Researcher: The target is a Sel1 repeat family protein from Acinetobacter, with this sequence: MSYQRAKYFEHLALNTFSKYPTALTESDETNQRNAIWYFLNAALQGYSTAQFKLGMLYLNGQLGLDPNETKAEMWLNLAANQGHSEALDVLNQLQSHYS

The starting binder is a nanobody of 126 residues: EVQLVESGGGLVQPGGSLRLSCAASGRTSSIIVMAWYRQAPGKGRELVAGIFLDSLPEYADSVKGRFTISRDNAKNTLYLQMNSLRPEDTAVYYCVAKVTPRGPGPFSSPDDFDYWGQGTLVTVSS

Computed backbone of the complex, before any changes:
Amino acid sequence: MSYQRAKYFEHLALNTFSKYPTALTESDETNQRNAIWYFLNAALQGYSTAQFKLGMLYLNGQLGLDPNETKAEMWLNLAANQGHSEALDVLNQLQSHYS
Amino acid sequence: EVQLVESGGGLVQPGGSLRLSCAASGRTSSIIVMAWYRQAPGKGRELVAGIFLDSLPEYADSVKGRFTISRDNAKNTLYLQMNSLRPEDTAVYYCVAKVTPRGPGPFSSPDDFDYWGQGTLVTVSS
């Protein structure tokens, strides 16, 4: 349920932002915070899809998060350790890109 | 557990500035929200400003444009820069932290916060 609620608020935030691409409204910021809140809830419950999503949000600085590679890698590692293959692919790409 | 210690309160003239600090210690890696609440004499506790996941701030309407919240993750310290202070900002300011994702959002009821500091008094008076 938390992951689906997160997707709902993400959808609302992205649609409103698309309508006004140069500025965020207070409702956009609220929808972004709610999306992140529910993604975090699902990730803390151990949902690997949510862990992967939160990792990517930190990696790309989406939904109002500042980019943070350290936190991104933390969440991606949790997802990859549960067998999330795309999370592992992203981690491998990050390491090979910088070596 | 988490311990929160506020500092930086004091007496200041209207229009002045203060910077509040809140040092967090203990199991700080589990903190998902940090915030400042204030309580004026005879009034309830109200949100002043907060940070969700160290990068998603929110401000009460009454302080927008005057107060700035920030967090130093390396020092586990929350700051509140208070500019253009007014007599109505007079209150005890509490640092609070949430480690459990309770409520419908990060800045919900004061009852959803797990840890409260001792408070620091801010007095704005001529």
């Amino acid at each position: 349920m938390s992951y689906q609620r997160a997707k709902y608020f993400e959808h609302l935030a992205l649609n409103t932002f698309s309508k006004y691409p140069t500025a965020l409204t207070e409702s956009d910021e609220t929808n972004q915070r709610n999306a992140i809140w529910y993604f975090l809830n699902a990730a803390l419950q151990g949902y690997s899809t949510a862990q992967f999503k939160l990792g990517m949000l930190y990696l790309n600085g989406q939904l109002g998060l500042d980019p943070n590679e350290t936190k991104a890698e933390m969440w991606l590692n949790l997802a990859a350790n549960q067998g999330h293959s795309e999370a592992l692919d992203v981690l491998n790409q990050l390491q090979s890109h910088y070596s | 557990e988490v311990q929160l210690v506020e500092s930086g309160g004091g007496l200041v003239q209207p229009g002045g500035s203060l910077r509040l600090s809140c040092a967090a210690s203990g199991r700080t890696s589990s903190i998902i929200v940090m915030a400042w609440y204030r309580q004026a004499p005879g009034k309830g506790r109200e949100l002043v400003a907060g940070i969700f996941l160290d990068s998603l701030p929110e401000y009460a309407d009454s302080v927008k444009g005057r107060f700035t919240i920030s967090r130093d993750n390396a020092k586990n310290t929350l700051y509140l820069q208070m500019n253009s202070l007014r007599p109505e900002d007079t209150a005890v300011y509490y640092c609070v932290a949430k480690v459990t994702p309770r409520g419908p959002g990060p800045f919900s009821s004061p009852d959803d916060f797990d840890y409260w500091g001792q408070g620091t008094l801010v007095t704005v008076s001529s």

Where do the two meet?

Modeller: On a mostly helical patch of the target around R33, I36, W37 and L40, with a neighbouring loop from L63 to D66. Every structure and outcome here comes from computation, and none reflects a measured affinity. Numbering runs sequentially along each chain, with no antibody scheme.

The binder's CDR2 lies across this patch, CDR3 gathers around target W37, and I32 in CDR1 touches W37 and L40. Binder D54 forms a salt bridge with target K71, and framework K64 forms one with target E26.

Researcher: With that design as the baseline, what does F107D do?

Modeller: Binder F107, in CDR3, rests against target R33. With aspartate, predicted affinity decreases sharply. The variant cannot be placed reliably, so its contacts are unknown. An acid beside arginine looks attractive, but the ring probably offers a broad packing surface that aspartate cannot replace. F107 stays.

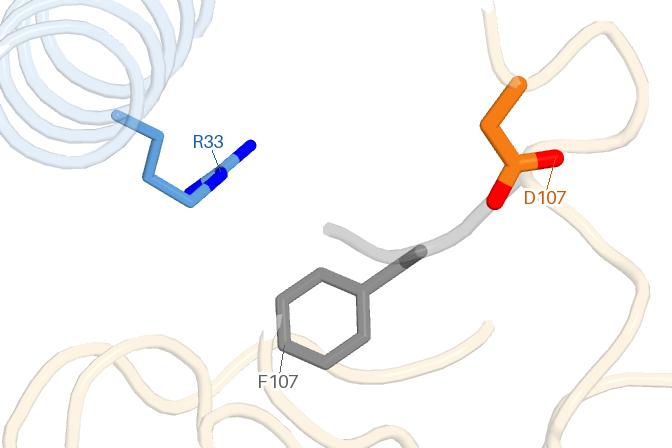
F107D beside target R33, with the variant laid onto the earlier design's pose, the old side chain gray, the new one orange and the target blue. Each close-up shows one of several predicted models, with close polar atoms joined by dashes; the discussion ignores those that don't recur across predictions.

Researcher: What about G105P, in the same loop?

Modeller: Binder G105 only grazes target W37. The proline variant is a much poorer predicted binder, with no dependable bound arrangement. Proline restricts the backbone, and placing it between binder P104 and P106 may force CDR3 out of shape.

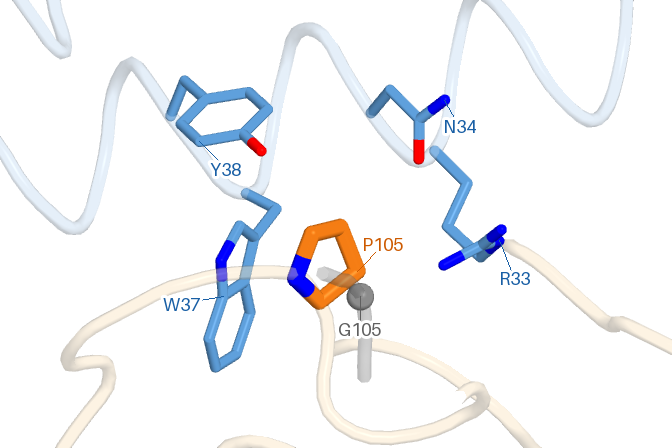
G105P with target R33, N34, W37 and Y38.

Researcher: How does S55L fare in CDR2?

Modeller: Binder S55 lightly brushes target G64, L65 and D66. Predicted affinity is essentially unchanged. Leucine settles against target R33, I36, G64 and L65, but its neighbours shift. Binder D54 loses its salt bridge to K71 and meets the like-charged D66, while binder L56 exchanges I36 and G64 for E29. The gains and losses plausibly cancel, and serine is kept.

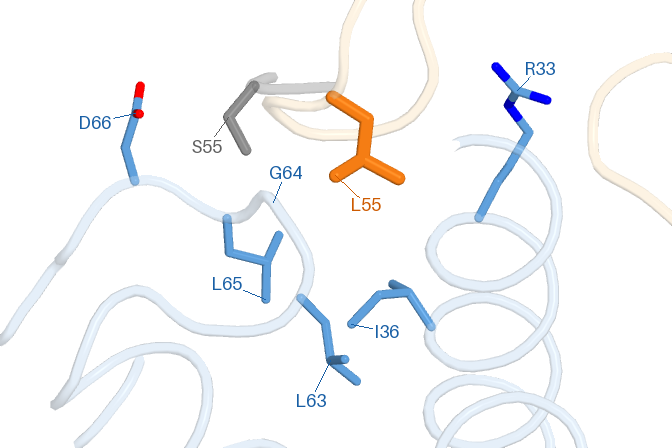
S55L with target R33, I36 and the loop from L63 to D66.

Researcher: And adding a hydroxyl with F52Y?

Modeller: Binder F52, in CDR2, sits against target I36, W37 and L40. The mutation brings a large decrease in predicted affinity, and no trustworthy placement emerges. That surface is hydrophobic, so the hydroxyl may be costly to bury or may simply lack room.

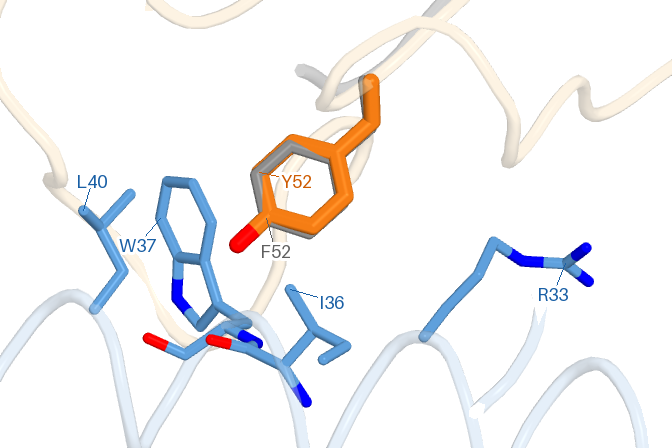
F52Y with target R33, I36, W37 and L40.

Researcher: Next door, what happens with L53W?

Modeller: Binder L53 makes only glancing contact with target I36, L40, Y58 and K71. Tryptophan makes a far poorer predicted binder. Its position on the target is uncertain, but the bulky indole may crowd the site. Light contact need not mean there is space to fill.

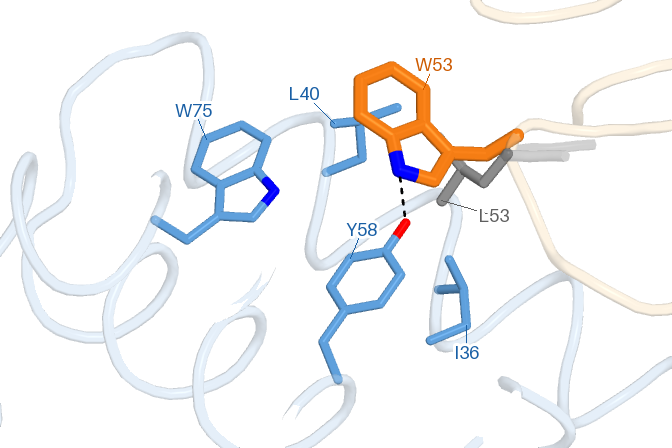
L53W with target I36, L40, Y58 and W75.

Researcher: What does G105Q give?

Modeller: It replaces the CDR3 glycine at the edge of target W37, and predicted affinity holds about level. Glutamine skims target N34 and W37, while binder L56 loses contact with I36. The position can evidently accept a side chain, though this one adds little. The starting design remains the baseline.

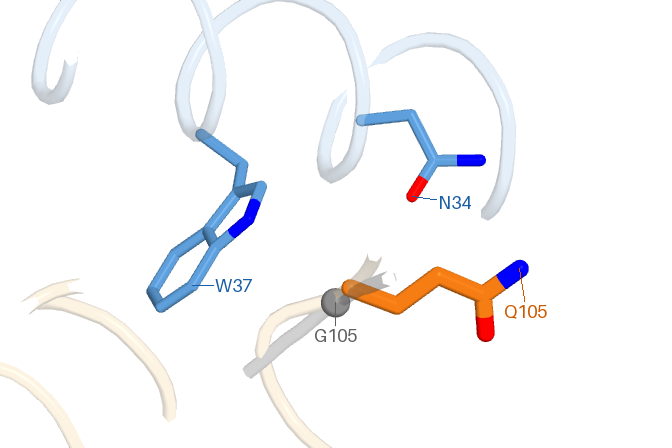
G105Q with target N34 and W37.

Researcher: Suppose the mutation is F52I.

Modeller: That removes the ring lying against target I36, W37 and L40. Predicted affinity decreases. Isoleucine loses those contacts and only just reaches target R33. It is hydrophobic, but branching close to the backbone probably gives it an unsuitable shape for this patch.

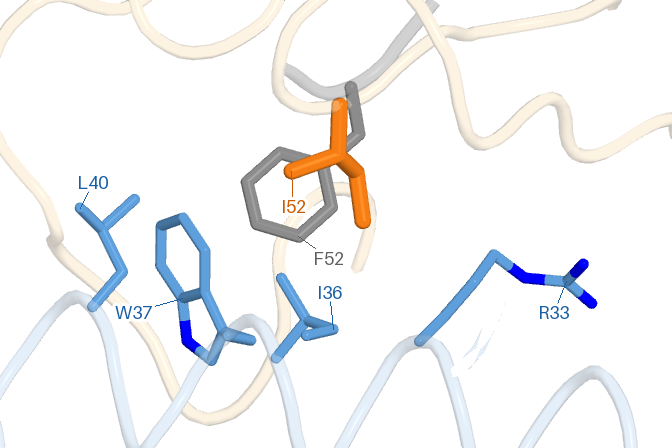
F52I with target R33, I36, W37 and L40.

Researcher: What about reversing a charge with E58K?

Modeller: Binder E58, in CDR2, lies against target R33 and forms a salt bridge with it. The lysine variant is a better predicted binder and becomes the baseline. K58 still lies along R33, but now two positive charges sit close together. The contacts do not explain the gain, which cautions against assuming that every modelled salt bridge is worth keeping.

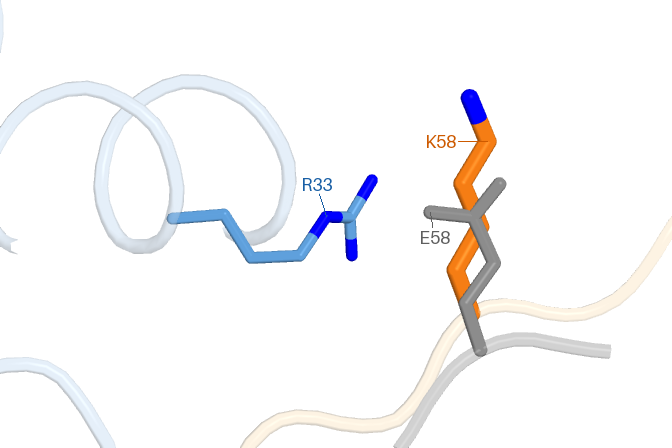
E58K beside target R33.

Researcher: With K58 in place, how does L53I compare?

Modeller: In this baseline, binder L53 leans on target L40. Predicted affinity decreases with the isomer. Isoleucine leaves L40 and makes only faint contact with I36, Y58 and L65. Binder D54 gains a hydrogen bond to target Y58, and binder L56 gains contact with E29 and a backbone hydrogen bond to R33. However, L56 loses I36 and G64, and binder S55 loses D66. The new polar contacts apparently do not repay the lost packing, so leucine stays.

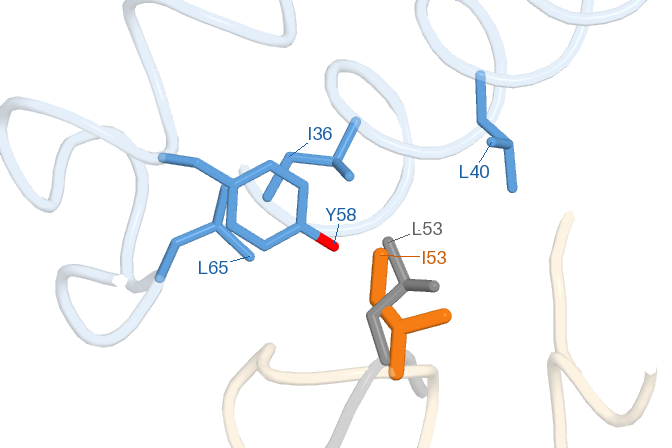
L53I with target I36, L40, Y58 and L65.

Researcher: And L56V?

Modeller: Binder L56, in CDR2, spans target R33 and I36 on the helix and G64 and L65 on the loop. Valine gives a poorer predicted binder. It retains only R33, probably because it is too short to bridge helix and loop.

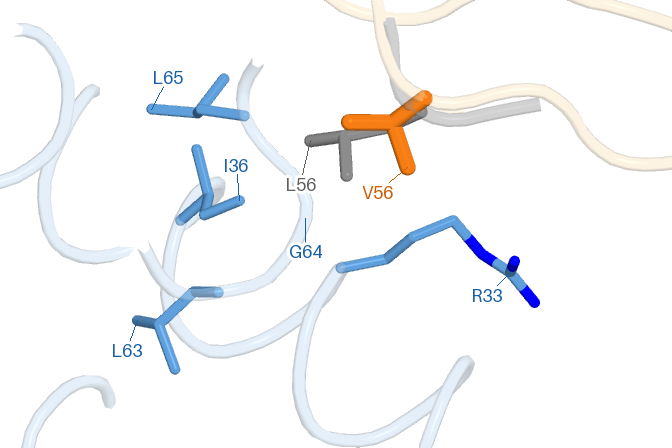
L56V with target R33, I36, L63, G64 and L65.

Researcher: What does the step to P57K do?

Modeller: Binder P57, also in CDR2, hydrogen-bonds to target R33 through its backbone. Predicted affinity increases, and K57 joins K58 in the baseline. Lysine keeps that same bond. Nearby, binder S55 takes up contact with target L65, which binder L56 loses, and hydrogen-bonds to the backbone of D66. Removing proline's constraint may let CDR2 settle against the target loop, since the lysine side chain shows no contact of its own.

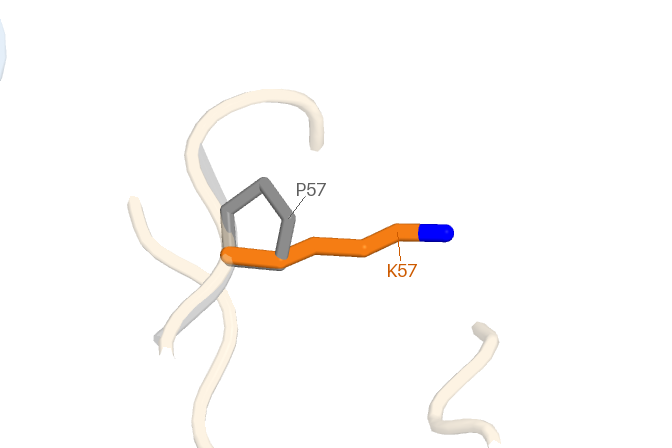
P57K, with no target residue close enough to be drawn.

Researcher: Over in CDR3, what about K98M?

Modeller: Binder K98 rests against target W37. Methionine makes a better predicted binder and is carried forward with K57 and K58. It also rests against W37, while binder L56 picks up target Q32 and regains L65. Methionine offers a similarly flexible chain without a charge to shield from water, which probably suits the indole's surroundings.

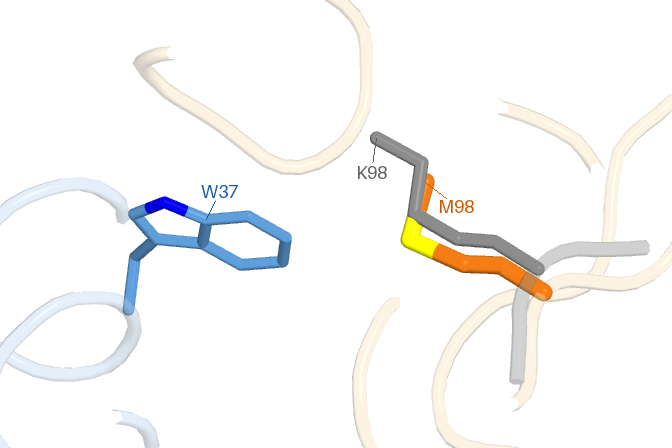
K98M beside target W37.

Researcher: How does L56P do on that baseline?

Modeller: Binder L56 now touches target Q32, R33, I36, G64 and L65. Predicted affinity decreases steeply. Proline holds only R33 and L65. It lacks leucine's reach and may also distort the CDR2 backbone.

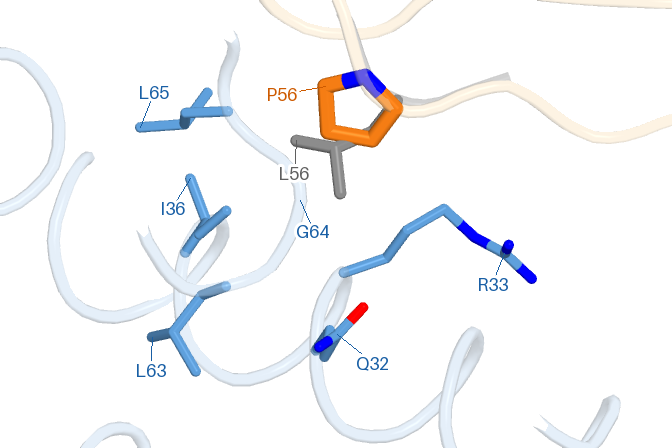
L56P with target Q32, R33, I36, L63, G64 and L65.

Researcher: What happens with F52L?

Modeller: The binder's phenylalanine still covers target I36, W37 and L40. There is no appreciable change in predicted affinity. Leucine keeps I36 and W37 and trades L40 for R33. Binder S55 lets go of target L65 and moves its hydrogen bond from the backbone of D66 to that of G64. An aromatic ring thus seems dispensable if a nonpolar side chain reaches the patch, as leucine does and isoleucine does not. The baseline keeps F52.

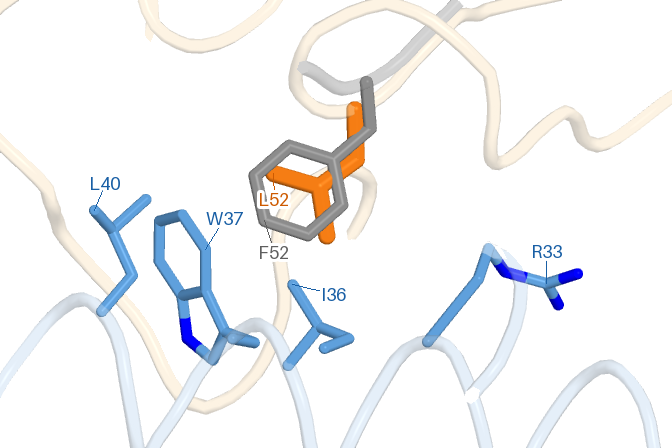
F52L with target R33, I36, W37 and L40.

Researcher: And R102I?

Modeller: Binder R102, in CDR3, has only marginal contact with target W37. The variant is a poorer predicted binder. Isoleucine is just as peripheral, but binder S55 loses target L65 while gaining a hydrogen bond to the backbone of G64, and binder L56 loses Q32. The local contacts offer no explanation, although an effect on loop shape is possible.

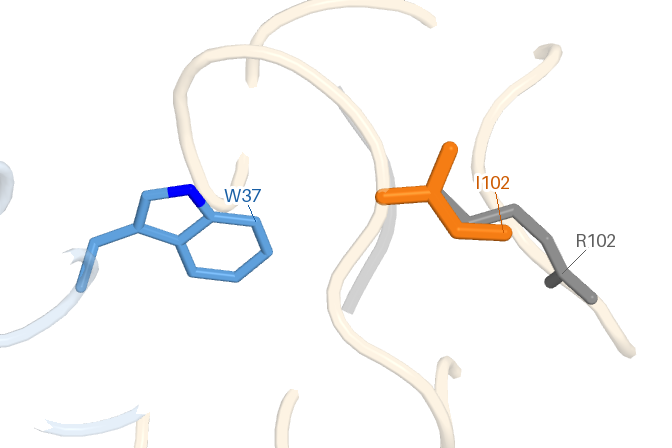
R102I beside target W37.

Researcher: What does V33L do in CDR1?

Modeller: Binder V33 sits at the fringe of target W37. Predicted affinity stays about the same. Leucine remains at the fringe, and binder P106 gains contact with target R33. The extra carbon appears to add little useful packing, so valine is retained.

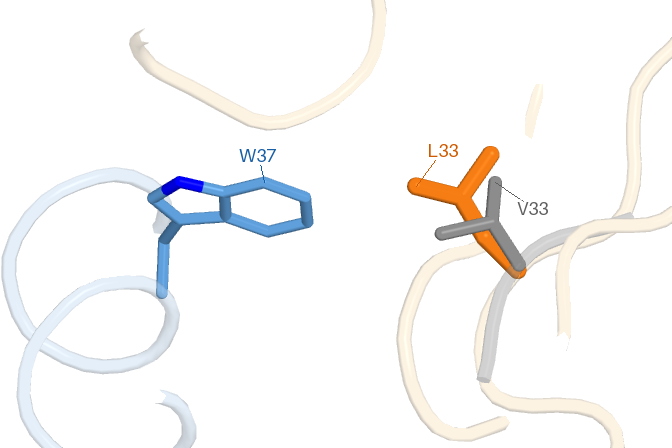
V33L beside target W37.

Researcher: How does F52Y behave with K57, K58 and M98 present?

Modeller: Binder F52 starts against target I36, W37 and L40, and tyrosine again makes a much poorer predicted binder. Here it can be placed: it touches R33, I36 and W37 and hydrogen-bonds to the backbone of R33, while binder V33 gains contact with W37. Yet tyrosine leaves L40, binder S55 loses both L65 and its bond to D66, and binder L56 loses Q32. Accommodating the hydroxyl seems to disturb CDR2 more than the new bond can offset.

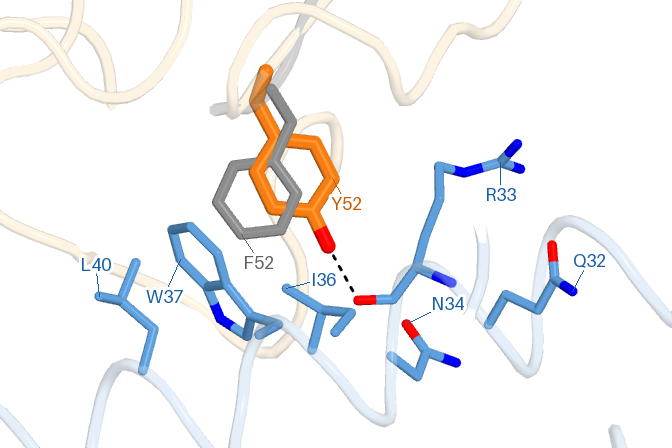
F52Y with target Q32, R33, N34, I36, W37 and L40.

Researcher: What about G105R?

Modeller: Binder G105 is still in slight contact with target W37. Arginine causes a large decrease in predicted affinity. It brushes target L44 and Q45 instead, while binder P101 loses N41 and binder L56 loses Q32. Since glutamine is tolerated on the starting design, the cause may be arginine's length or charge shifting the binder, more than the loss of glycine itself.

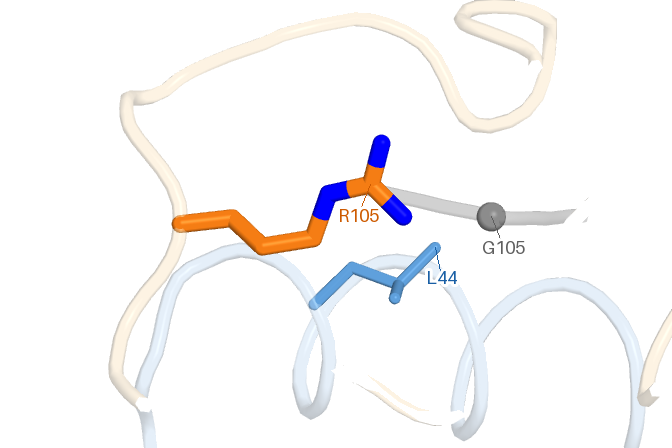
G105R with target L44, the old binder laid onto the new pose.

Researcher: And the step to L56Y?

Modeller: Binder L56 bridges target Q32, R33, I36, G64 and L65. With tyrosine, predicted affinity decreases. The ring keeps R33, I36 and L65 and adds a hydrogen bond to the backbone of L63, while binder F52 and P106 gain contact with R33. Against that, Q32 and G64 are lost, binder L53 leaves L65, and the hydrogen bonds from binder S55 to D66 and binder K57 to R33 disappear. The larger side chain probably displaces its neighbours.

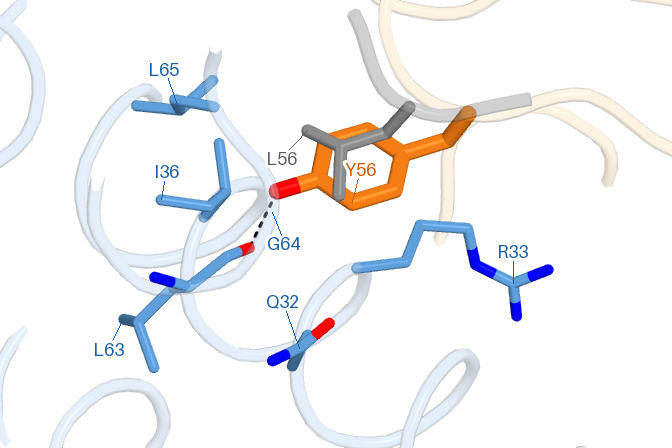
L56Y with target Q32, R33, I36, L63, G64 and L65.

Researcher: Which design ranks highest overall?

Modeller: The one carrying E58K, P57K and K98M, a far better predicted binder than the start, with a confidently modelled interface. Its sequence is: EVQLVESGGGLVQPGGSLRLSCAASGRTSSIIVMAWYRQAPGKGRELVAGIFLDSLKKYADSVKGRFTISRDNAKNTLYLQMNSLRPEDTAVYYCVAMVTPRGPGPFSSPDDFDYWGQGTLVTVSS

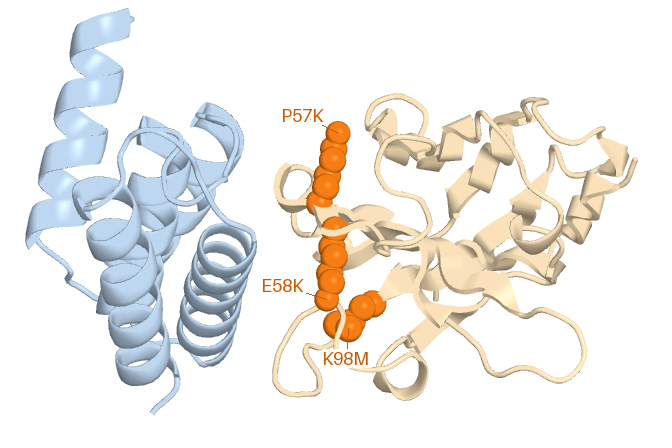
The whole final complex, with the target pale blue, the binder pale orange and the side chains that differ from the start as orange spheres.

Researcher: So what does this target want from a binder?

Modeller: The predictions favor well-fitted nonpolar side chains over target I36, W37, L40 and L65. That means phenylalanine or leucine at binder position 52, leucine at 53, leucine at 56 to bridge helix and loop, and methionine over lysine at 98. Binder P101, G103 and P106 complete the surroundings of W37, and the backbone of P104 bonds to target Y38, though no mutation tests these.

Around target R33, they favor keeping binder F107 and having lysine at 57 and 58, although the contacts leave the preference at 58 unexplained. Serine at 55 ties CDR2 to the target loop, glycine or glutamine serves at 105, and arginine is preferred to isoleucine at 102.

They disfavor tyrosine or isoleucine at 52, tryptophan or isoleucine at 53, valine, proline or tyrosine at 56, proline or arginine at 105, and aspartate at 107. Across these variants, the predictions favor preserving the fit of the whole loop over adding a hydrogen bond at its expense.